Substitutions in a nanobody directed against probable prefoldin subunit 6

The target was probable prefoldin subunit 6 from Neoptera, or possibly one domain of it.

Target sequence: MEKEAAAMQKRLQSEVESYQSAQKDFQKLVQQRQILIGQLNENECVMDELNLLKADNKVYKLYGPVLVKDLEESRQNVGKRMEYIKKEVDRTNNNL

Starting nanobody, the binder, numbered sequentially rather than by an antibody scheme: QVQLVESGGGLVQAGGSLRLSCGASGTTSTPERMGWYRQASGKQRELVASINTYGYTRYADSVKGRFTISRDNAKNTVYLQMNSLKPEDTAVYYCKALVYEGGEWTNYWGQGTQVTVSS

Modelled complex:
Amino acid sequence: MEKEAAAMQKRLQSEVESYQSAQKDFQKLVQQRQILIGQLNENECVMDELNLLKADNKVYKLYGPVLVKDLEESRQNVGKRMEYIKKEVDRTNNNL
Amino acid sequence: QVQLVESGGGLVQAGGSLRLSCGASGTTSTPERMGWYRQASGKQRELVASINTYGYTRYADSVKGRFTISRDNAKNTVYLQMNSLKPEDTAVYYCKALVYEGGEWTNYWGQGTQVTVSS
Repeated sequence: MEKEAAAMQKRLQSEVESYQSAQKDFQKLVQQRQILIGQLNENECVMDELNLLKADNKVYKLYGPVLVKDLEESRQNVGKRMEYIKKEVDRTNNNL
Repeated sequence: QVQLVESGGGLVQAGGSLRLSCGASGTTSTPERMGWYRQASGKQRELVASINTYGYTRYADSVKGRFTISRDNAKNTVYLQMNSLKPEDTAVYYCKALVYEGGEWTNYWGQGTQVTVSS
């Protein structure tokens, strides 16, 4: 009776702890995903502007080849960051 | 290759409404961001609104509260609801999609649809 009640209480406590751990892990993944998606949104908007500048012949005429080179480096850096963030978002889908 | 087709443009009285649609075809992946740019005669193309696959949006200040962007990811289609139209909204409206393919982020553009708002 007392040994069986103690064993049942220990099982219940283990189930509660497992549930609470799973809740904490889920909340962490949701928060991580929201941060990543926000960062992706910001970088997408930057990429859109960089692509418009690349297509605009006036940028080349007004600012010359040095600014055009910096523009391409910026596009590449933003593009690599977007690729990284997208992969990290996909990893959160697999972990959820 | 990605192709964008706009529809829904036309002539409307000031204060009226129009709904633009744009479908993307020729892509194996969902465009990461879709949106609308406009170009009035003699002016540079400017952002009107854009939306990503997660529903995050951006609007030009001049259209906030009047225009609403939405998308259907399964159909690769973006919509622009334009309410309370003003003559200043007269422009060619271009659909745009940002697509990741072959290790590169590329913008694709539609042919444009004319929106004319008369007073």

All structures and binding effects were computed rather than measured, and may be mistaken.

For the variant Y56→F/Y100→W, predicted affinity was essentially flat, and the starting design remained the current lead. In the binder's CDR2, F56 kept the tyrosine's packing against target I37 and N41 and added G38, suggesting that the hydroxyl was dispensable. In CDR3, W100 still lay against target E83 but lost the hydrogen bond to it. Small gains elsewhere, including binder Y54 reaching target L40, may have offset that loss.

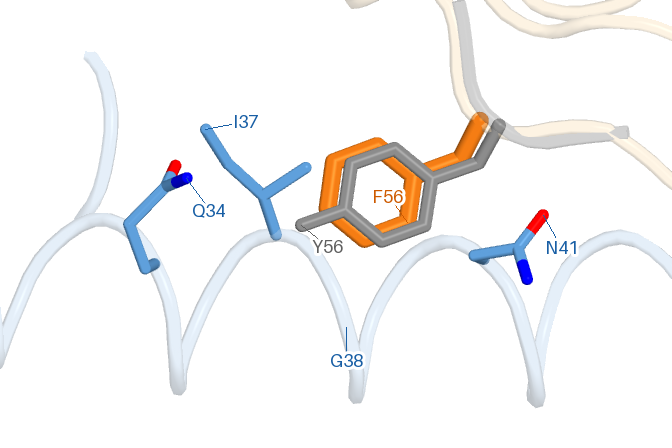
Y56→F near target Q34, I37, G38 and N41, with the old side chain in gray, the new one in orange and target residues in blue. Dashes in these pictures mark polar contacts in a single prediction; the description keeps to bonds found in a majority of the models.

All told, the Y54→W variant was predicted to bind more weakly, and it was dropped. This CDR2 tyrosine had rested on target I37 and V89, a hydrophobic patch. The larger indole may have fitted poorly there, although no reliable pose emerged to show a clash.

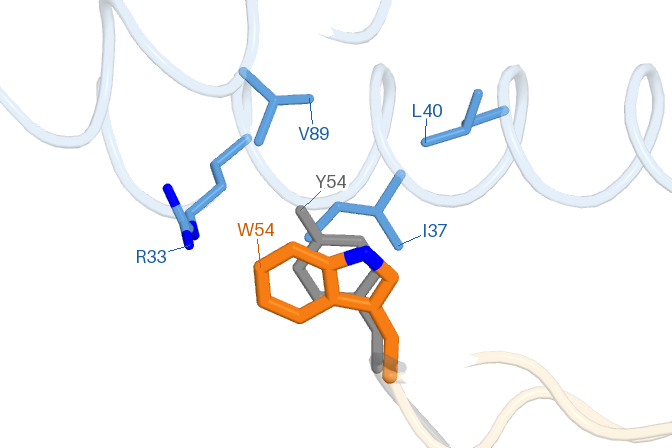
Y54→W near target R33, I37, L40 and V89.

Predicted affinity following N52→R turned out far lower. The asparagine, also in CDR2, had hydrogen-bonded to target E44. Arginine could in principle pair with that glutamate, but the complex could not be modelled with confidence, perhaps because so long a side chain lacked room. The current lead stood.

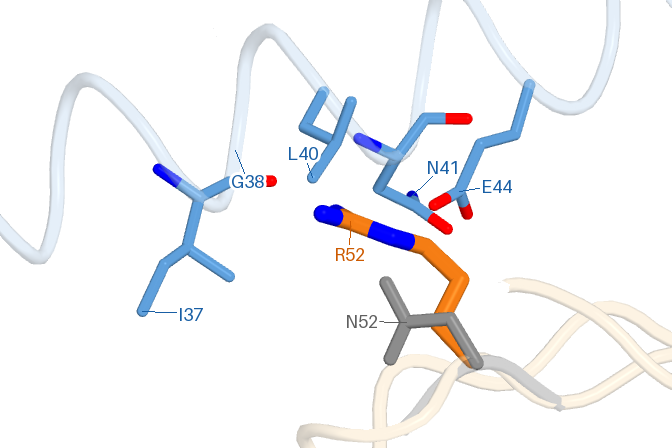
N52→R superimposed on the earlier design's pose, near target I37, G38, L40, N41 and E44.

With N52→D, computed affinity went sharply down, and no dependable pose was found. Aspartate matches asparagine in size, but would replace a hydrogen-bond donor with a negative charge facing target E44. Together with the arginine result, this suggested a need for a compact, neutral donor, and N52 was retained.

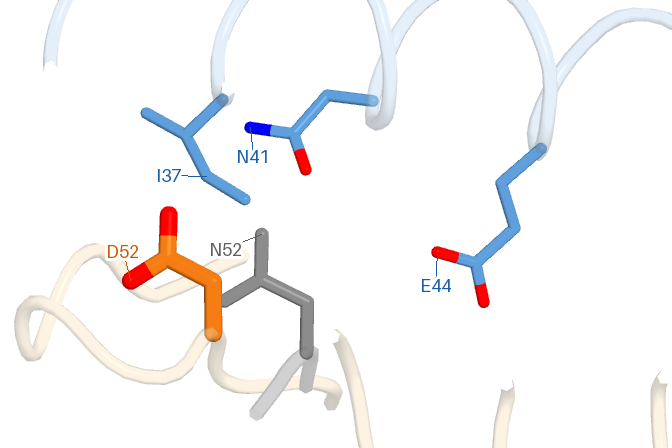
N52→D near target I37, N41 and E44.

Overall, the Y54→T variant was expected to bind much more weakly and was discarded. Its placement on the target was uncertain. A short, branched threonine probably could not cover target I37 and V89 as the ring had, and offered no charge interaction in compensation.

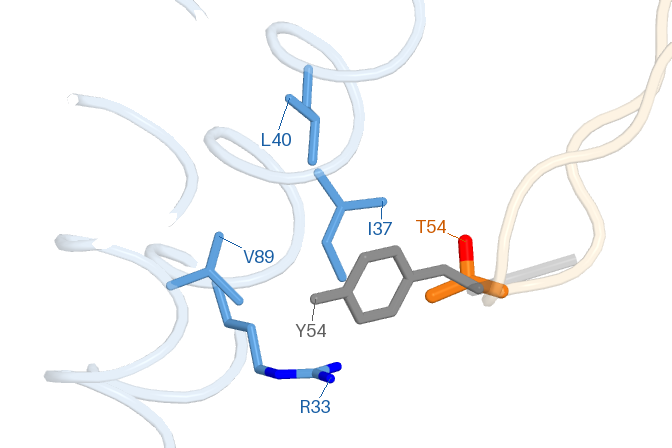
Y54→T near target R33, I37, L40 and V89.

Modelled affinity after Y54→E/W105→Y was about unchanged, so neither substitution was adopted. Binder E54 lost target V89 but kept I37 and formed a salt bridge with target R33. In CDR3, Y105 preserved the tryptophan's packing on target M47, G79 and M82 and added hydrogen bonds to E83 and K86, while binder Y100 lost its own bond to E83. Either both substitutions were tolerated or one compensated for the other.

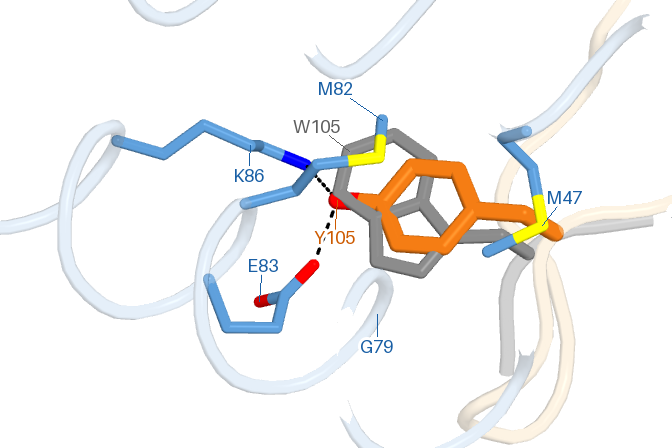
W105→Y near target M47, G79, M82, E83 and K86.

For Y56→W/N107→I, the affinity prediction stayed roughly level, leaving the current lead in place. Binder W56 extended its packing from target I37 and N41 to G38, and I107 in CDR3 leaned on target N51 as the asparagine had. However, target R75 lost both its salt bridge with binder E104 and its backbone hydrogen bond with binder W105, which may have cancelled any benefit of the broader ring.

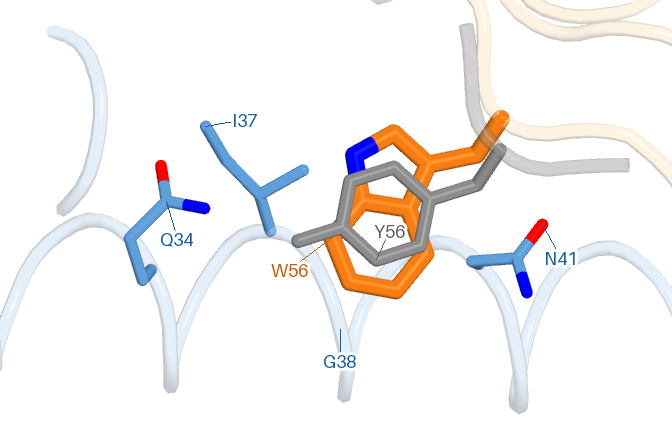
Y56→W near target Q34, I37, G38 and N41.

On the whole, the E32→Q/N52→R variant was predicted to bind far more weakly, and it was rejected. Binder E32, in CDR1, had formed a salt bridge with target K86 while lying close to the like-charged target E44. Glutamine would remove both attraction and repulsion. No credible pose was obtained, and since N52→R had been similarly damaging alone, the effect of glutamine could not be judged.

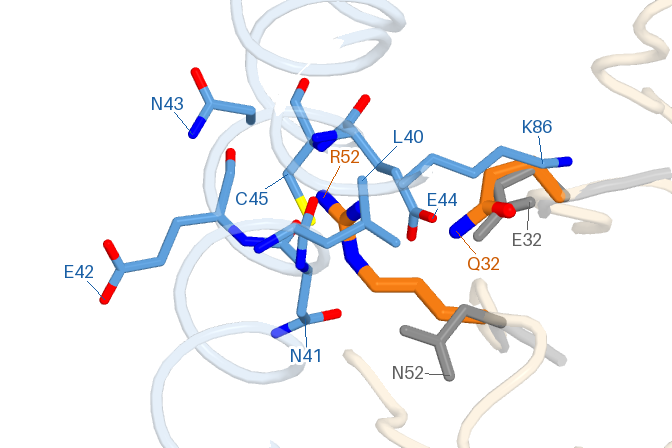
E32→Q/N52→R superimposed on the earlier design's pose, near target L40, N41, E42, N43, E44, C45 and K86.

Predicted affinity following Y54→G/L98→V proved much lower, with no well-defined complex. Glycine removed the side chain that had covered target I37 and V89, while valine shortened a CDR3 residue that had touched target E44 and M47. Lost packing at either site could have been responsible, and both original residues were kept.

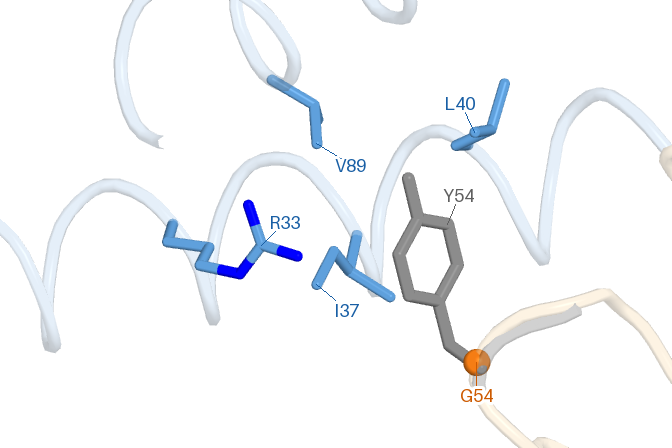
Y54→G superimposed on the earlier design's pose, near target R33, I37, L40 and V89.

With E32→D, computed affinity went up, and this variant became the current lead. The aspartate retained the salt bridge to target K86 but no longer pressed against target E44, although the two charges remained close. Removing one methylene apparently preserved the useful ion pair while easing crowding between two acidic side chains.

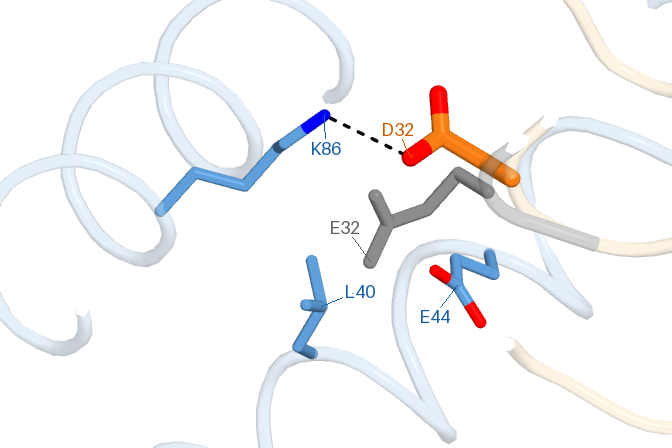
E32→D near target L40, E44 and K86.

All told, the Y56→W/E104→D variant was predicted to bind more strongly, and both substitutions were carried forward. Binder W56 again added target G38 to I37 and N41, plausibly because a flat ring can lie close to a helix where glycine leaves space. In the preceding lead, binder E104 had paired with target K54 and R75 but also approached target E72. The shorter D104 kept only the R75 bridge, avoiding that like charge. Binder W105 lost its packing on target K86. The gain could not be assigned to either substitution alone.

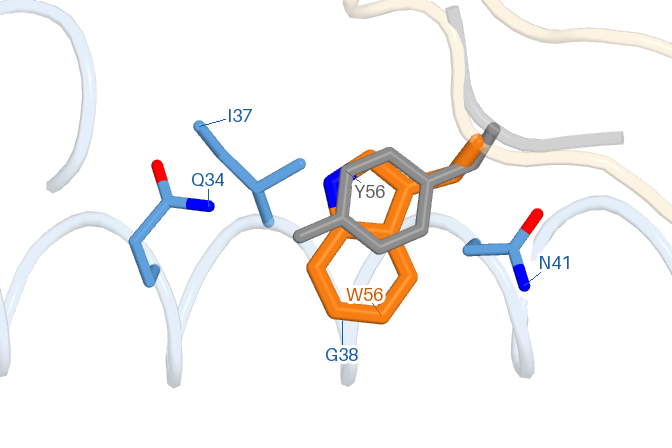
Y56→W near target Q34, I37, G38 and N41.

Modelled affinity after D32→E/D104→E came out lower, so both aspartates stayed. Binder E32 still paired with target K86 but sat near target E44, an approach not seen for D32 in the model of the current lead. Binder E104 held no consistent target contact, forfeiting the bridge to R75. The result agreed with the earlier preference for aspartate at position 32 and was compatible with the same preference at 104.

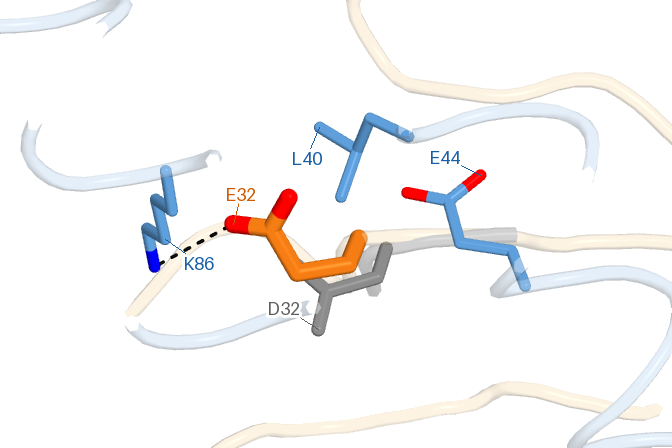
D32→E near target L40, E44 and K86.

For D104→A/W105→L, predicted affinity fell steeply, and the variant was set aside without a trustworthy pose. Alanine could not form the salt bridge with target R75. Leucine, though hydrophobic, lacked the broad aromatic face that had spanned target M47, G79, M82 and E83. This stretch of CDR3 thus appeared important, though the two losses could not be separated.

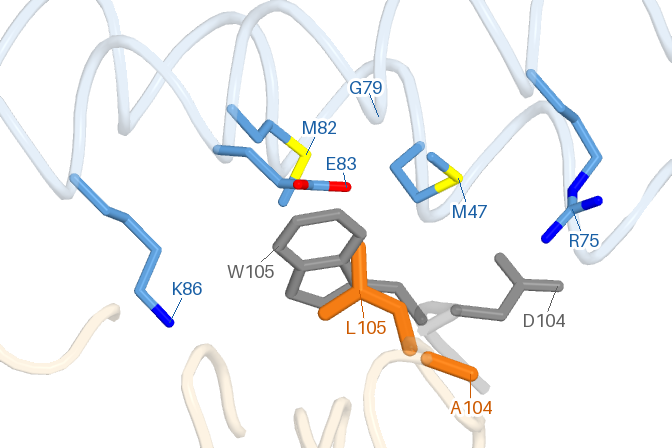
D104→A/W105→L superimposed on the earlier design's pose, near target M47, R75, G79, M82, E83 and K86.

Overall, the R33→Y variant was expected to bind far more weakly and was not pursued. Binder R33, in CDR1, had hydrogen-bonded to target N41 and both packed against and formed a salt bridge with target E44. Tyrosine could not be placed with confidence. The likely cost was the loss of a flexible, positively charged side chain facing an acidic surface.

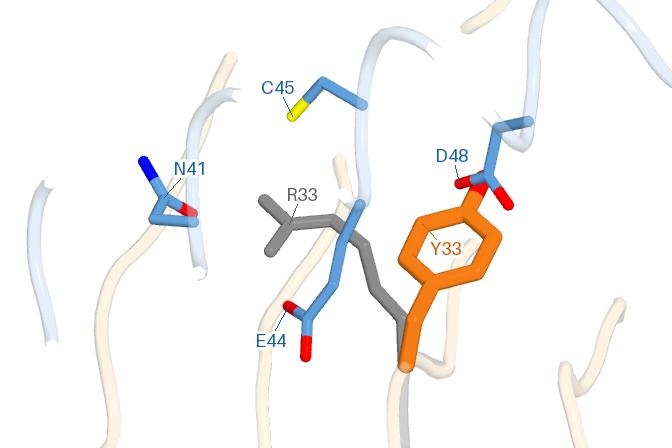
R33→Y superimposed on the earlier design's pose, near target N41, E44, C45 and D48.

Predicted affinity following W105→Y/N107→D turned out higher, making this variant the current lead. Binder Y105 kept the packing on target M47, G79, M82 and E83 and the backbone hydrogen bonds with N51 and R75. It also hydrogen-bonded to E83 and K86, as suits a hydroxyl at the charged rim of a hydrophobic patch. Binder D107 gained a hydrogen bond to target N51, despite lying near the like-charged D48. Elsewhere, binder R33 acquired a salt bridge to target D48, and binder N52 packed against target E44. Neither substitution was tested alone, so the credit belonged to the pair.

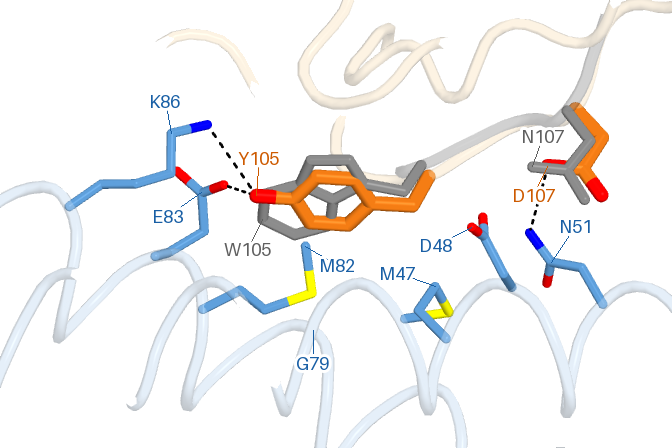
W105→Y/N107→D near target M47, D48, N51, G79, M82, E83 and K86.

With Y105→E/D107→T, computed affinity dropped sharply, and the current lead was retained. Glutamate removed the ring from the target's two methionines and would have brought a negative charge toward target E83. Threonine may also have disturbed the hydrogen bond to target N51. Without a convincing pose these remained inferences, though position 107 had already accommodated quite different side chains, which pointed toward position 105.

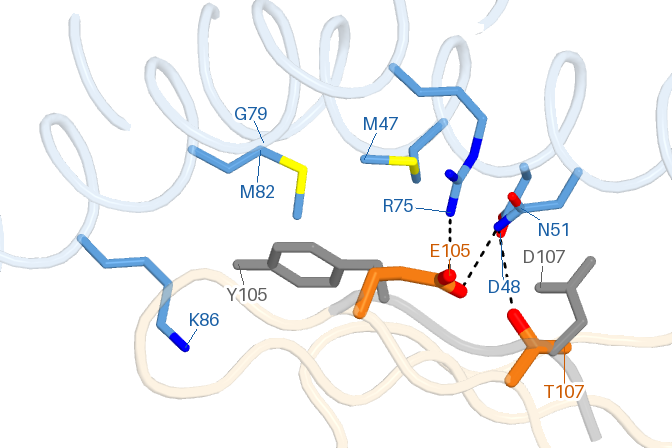
Y105→E/D107→T near target M47, D48, N51, R75, G79, M82 and K86.

On the whole, the R33→H/Y54→P variant was predicted to bind much more weakly, and it too lacked a reliable pose. Histidine, shorter and mostly neutral, was unlikely to reproduce the arginine's bridges to target E44 and D48. Proline removed the ring that now covered target I37, L40 and V89, and may have distorted CDR2. Neither substitution was kept.

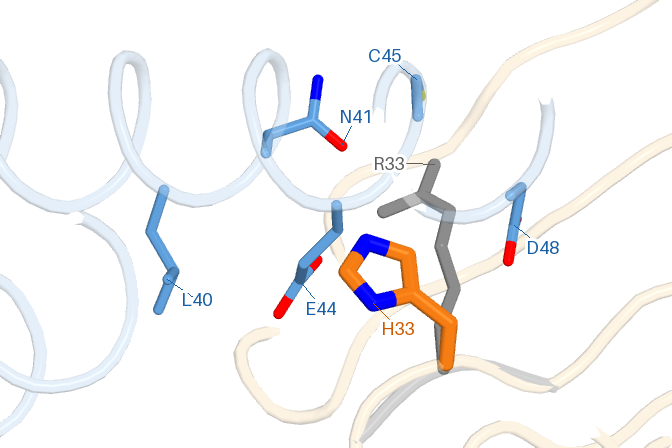
R33→H superimposed on the earlier design's pose, near target L40, N41, E44, C45 and D48.

Modelled affinity after Y54→H was lower, and the tyrosine stayed. Binder H54 touched target I37 but lost L40 and V89, and binder R33 lost its salt bridge to target D48. The smaller, more polar ring apparently covered too little of the hydrophobic patch and, unlike glutamate, made no compensating salt bridge.

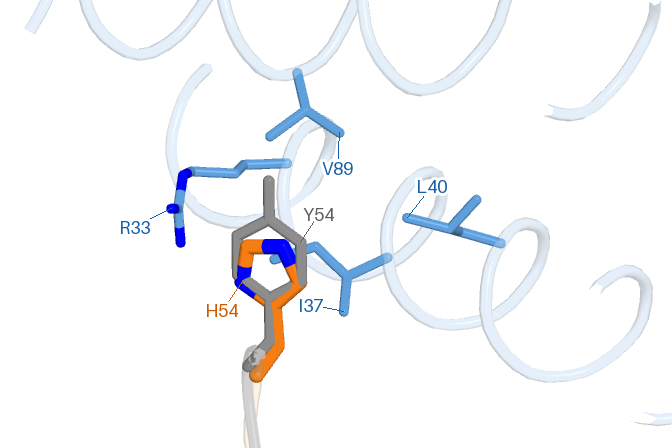
Y54→H near target R33, I37, L40 and V89.

The best design overall carried E32→D/Y56→W/E104→D/W105→Y/N107→D. It was predicted to bind far more strongly than the starting nanobody, although its modelled interface was only moderately certain.

Final sequence: QVQLVESGGGLVQAGGSLRLSCGASGTTSTPDRMGWYRQASGKQRELVASINTYGWTRYADSVKGRFTISRDNAKNTVYLQMNSLKPEDTAVYYCKALVYEGGDYTDYWGQGTQVTVSS

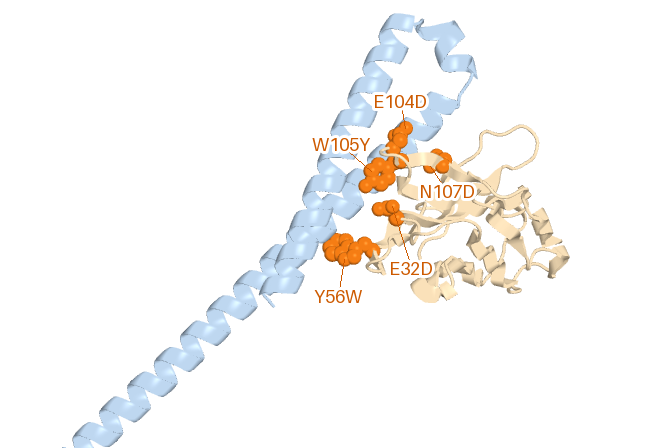
The whole final complex, with the target in pale blue, the binder in pale orange and side chains that differ from the start as orange spheres.

Against this helical surface, the predictions favored aromatic side chains on the hydrophobic patches, with polar groups of suitable length around them. Binder position 54 did best with tyrosine over target I37, L40 and V89; glutamate, paired with target R33, was tolerated in one combination. Position 56 accepted each large ring tried against target I37, G38 and N41, with tryptophan in the best design. Position 105 suited an aromatic ring over target M47, G79 and M82, and tyrosine could also bond to E83 and K86.

The acidic stretch at target E44 and D48 favored arginine at binder position 33 and a compact, neutral asparagine at 52. Short acids were preferred opposite the target's basic residues: binder D32 against K86 and, less directly established, D104 against R75. Binder D107 supplied a hydrogen bond to target N51, but was favored only as part of a pair. Binder K96 on target D48, R58 on C45, and framework Y37 and W109 on L52 were never varied, so their importance remained untested.

The predictions argued against a charge at binder position 52, loss of the arginine at 33, and tryptophan, histidine or small residues at 54. They also disfavored the combinations that removed the ring at 105 or lengthened the acids at 32 and 104, where extra reach could bring them toward the target's own glutamates.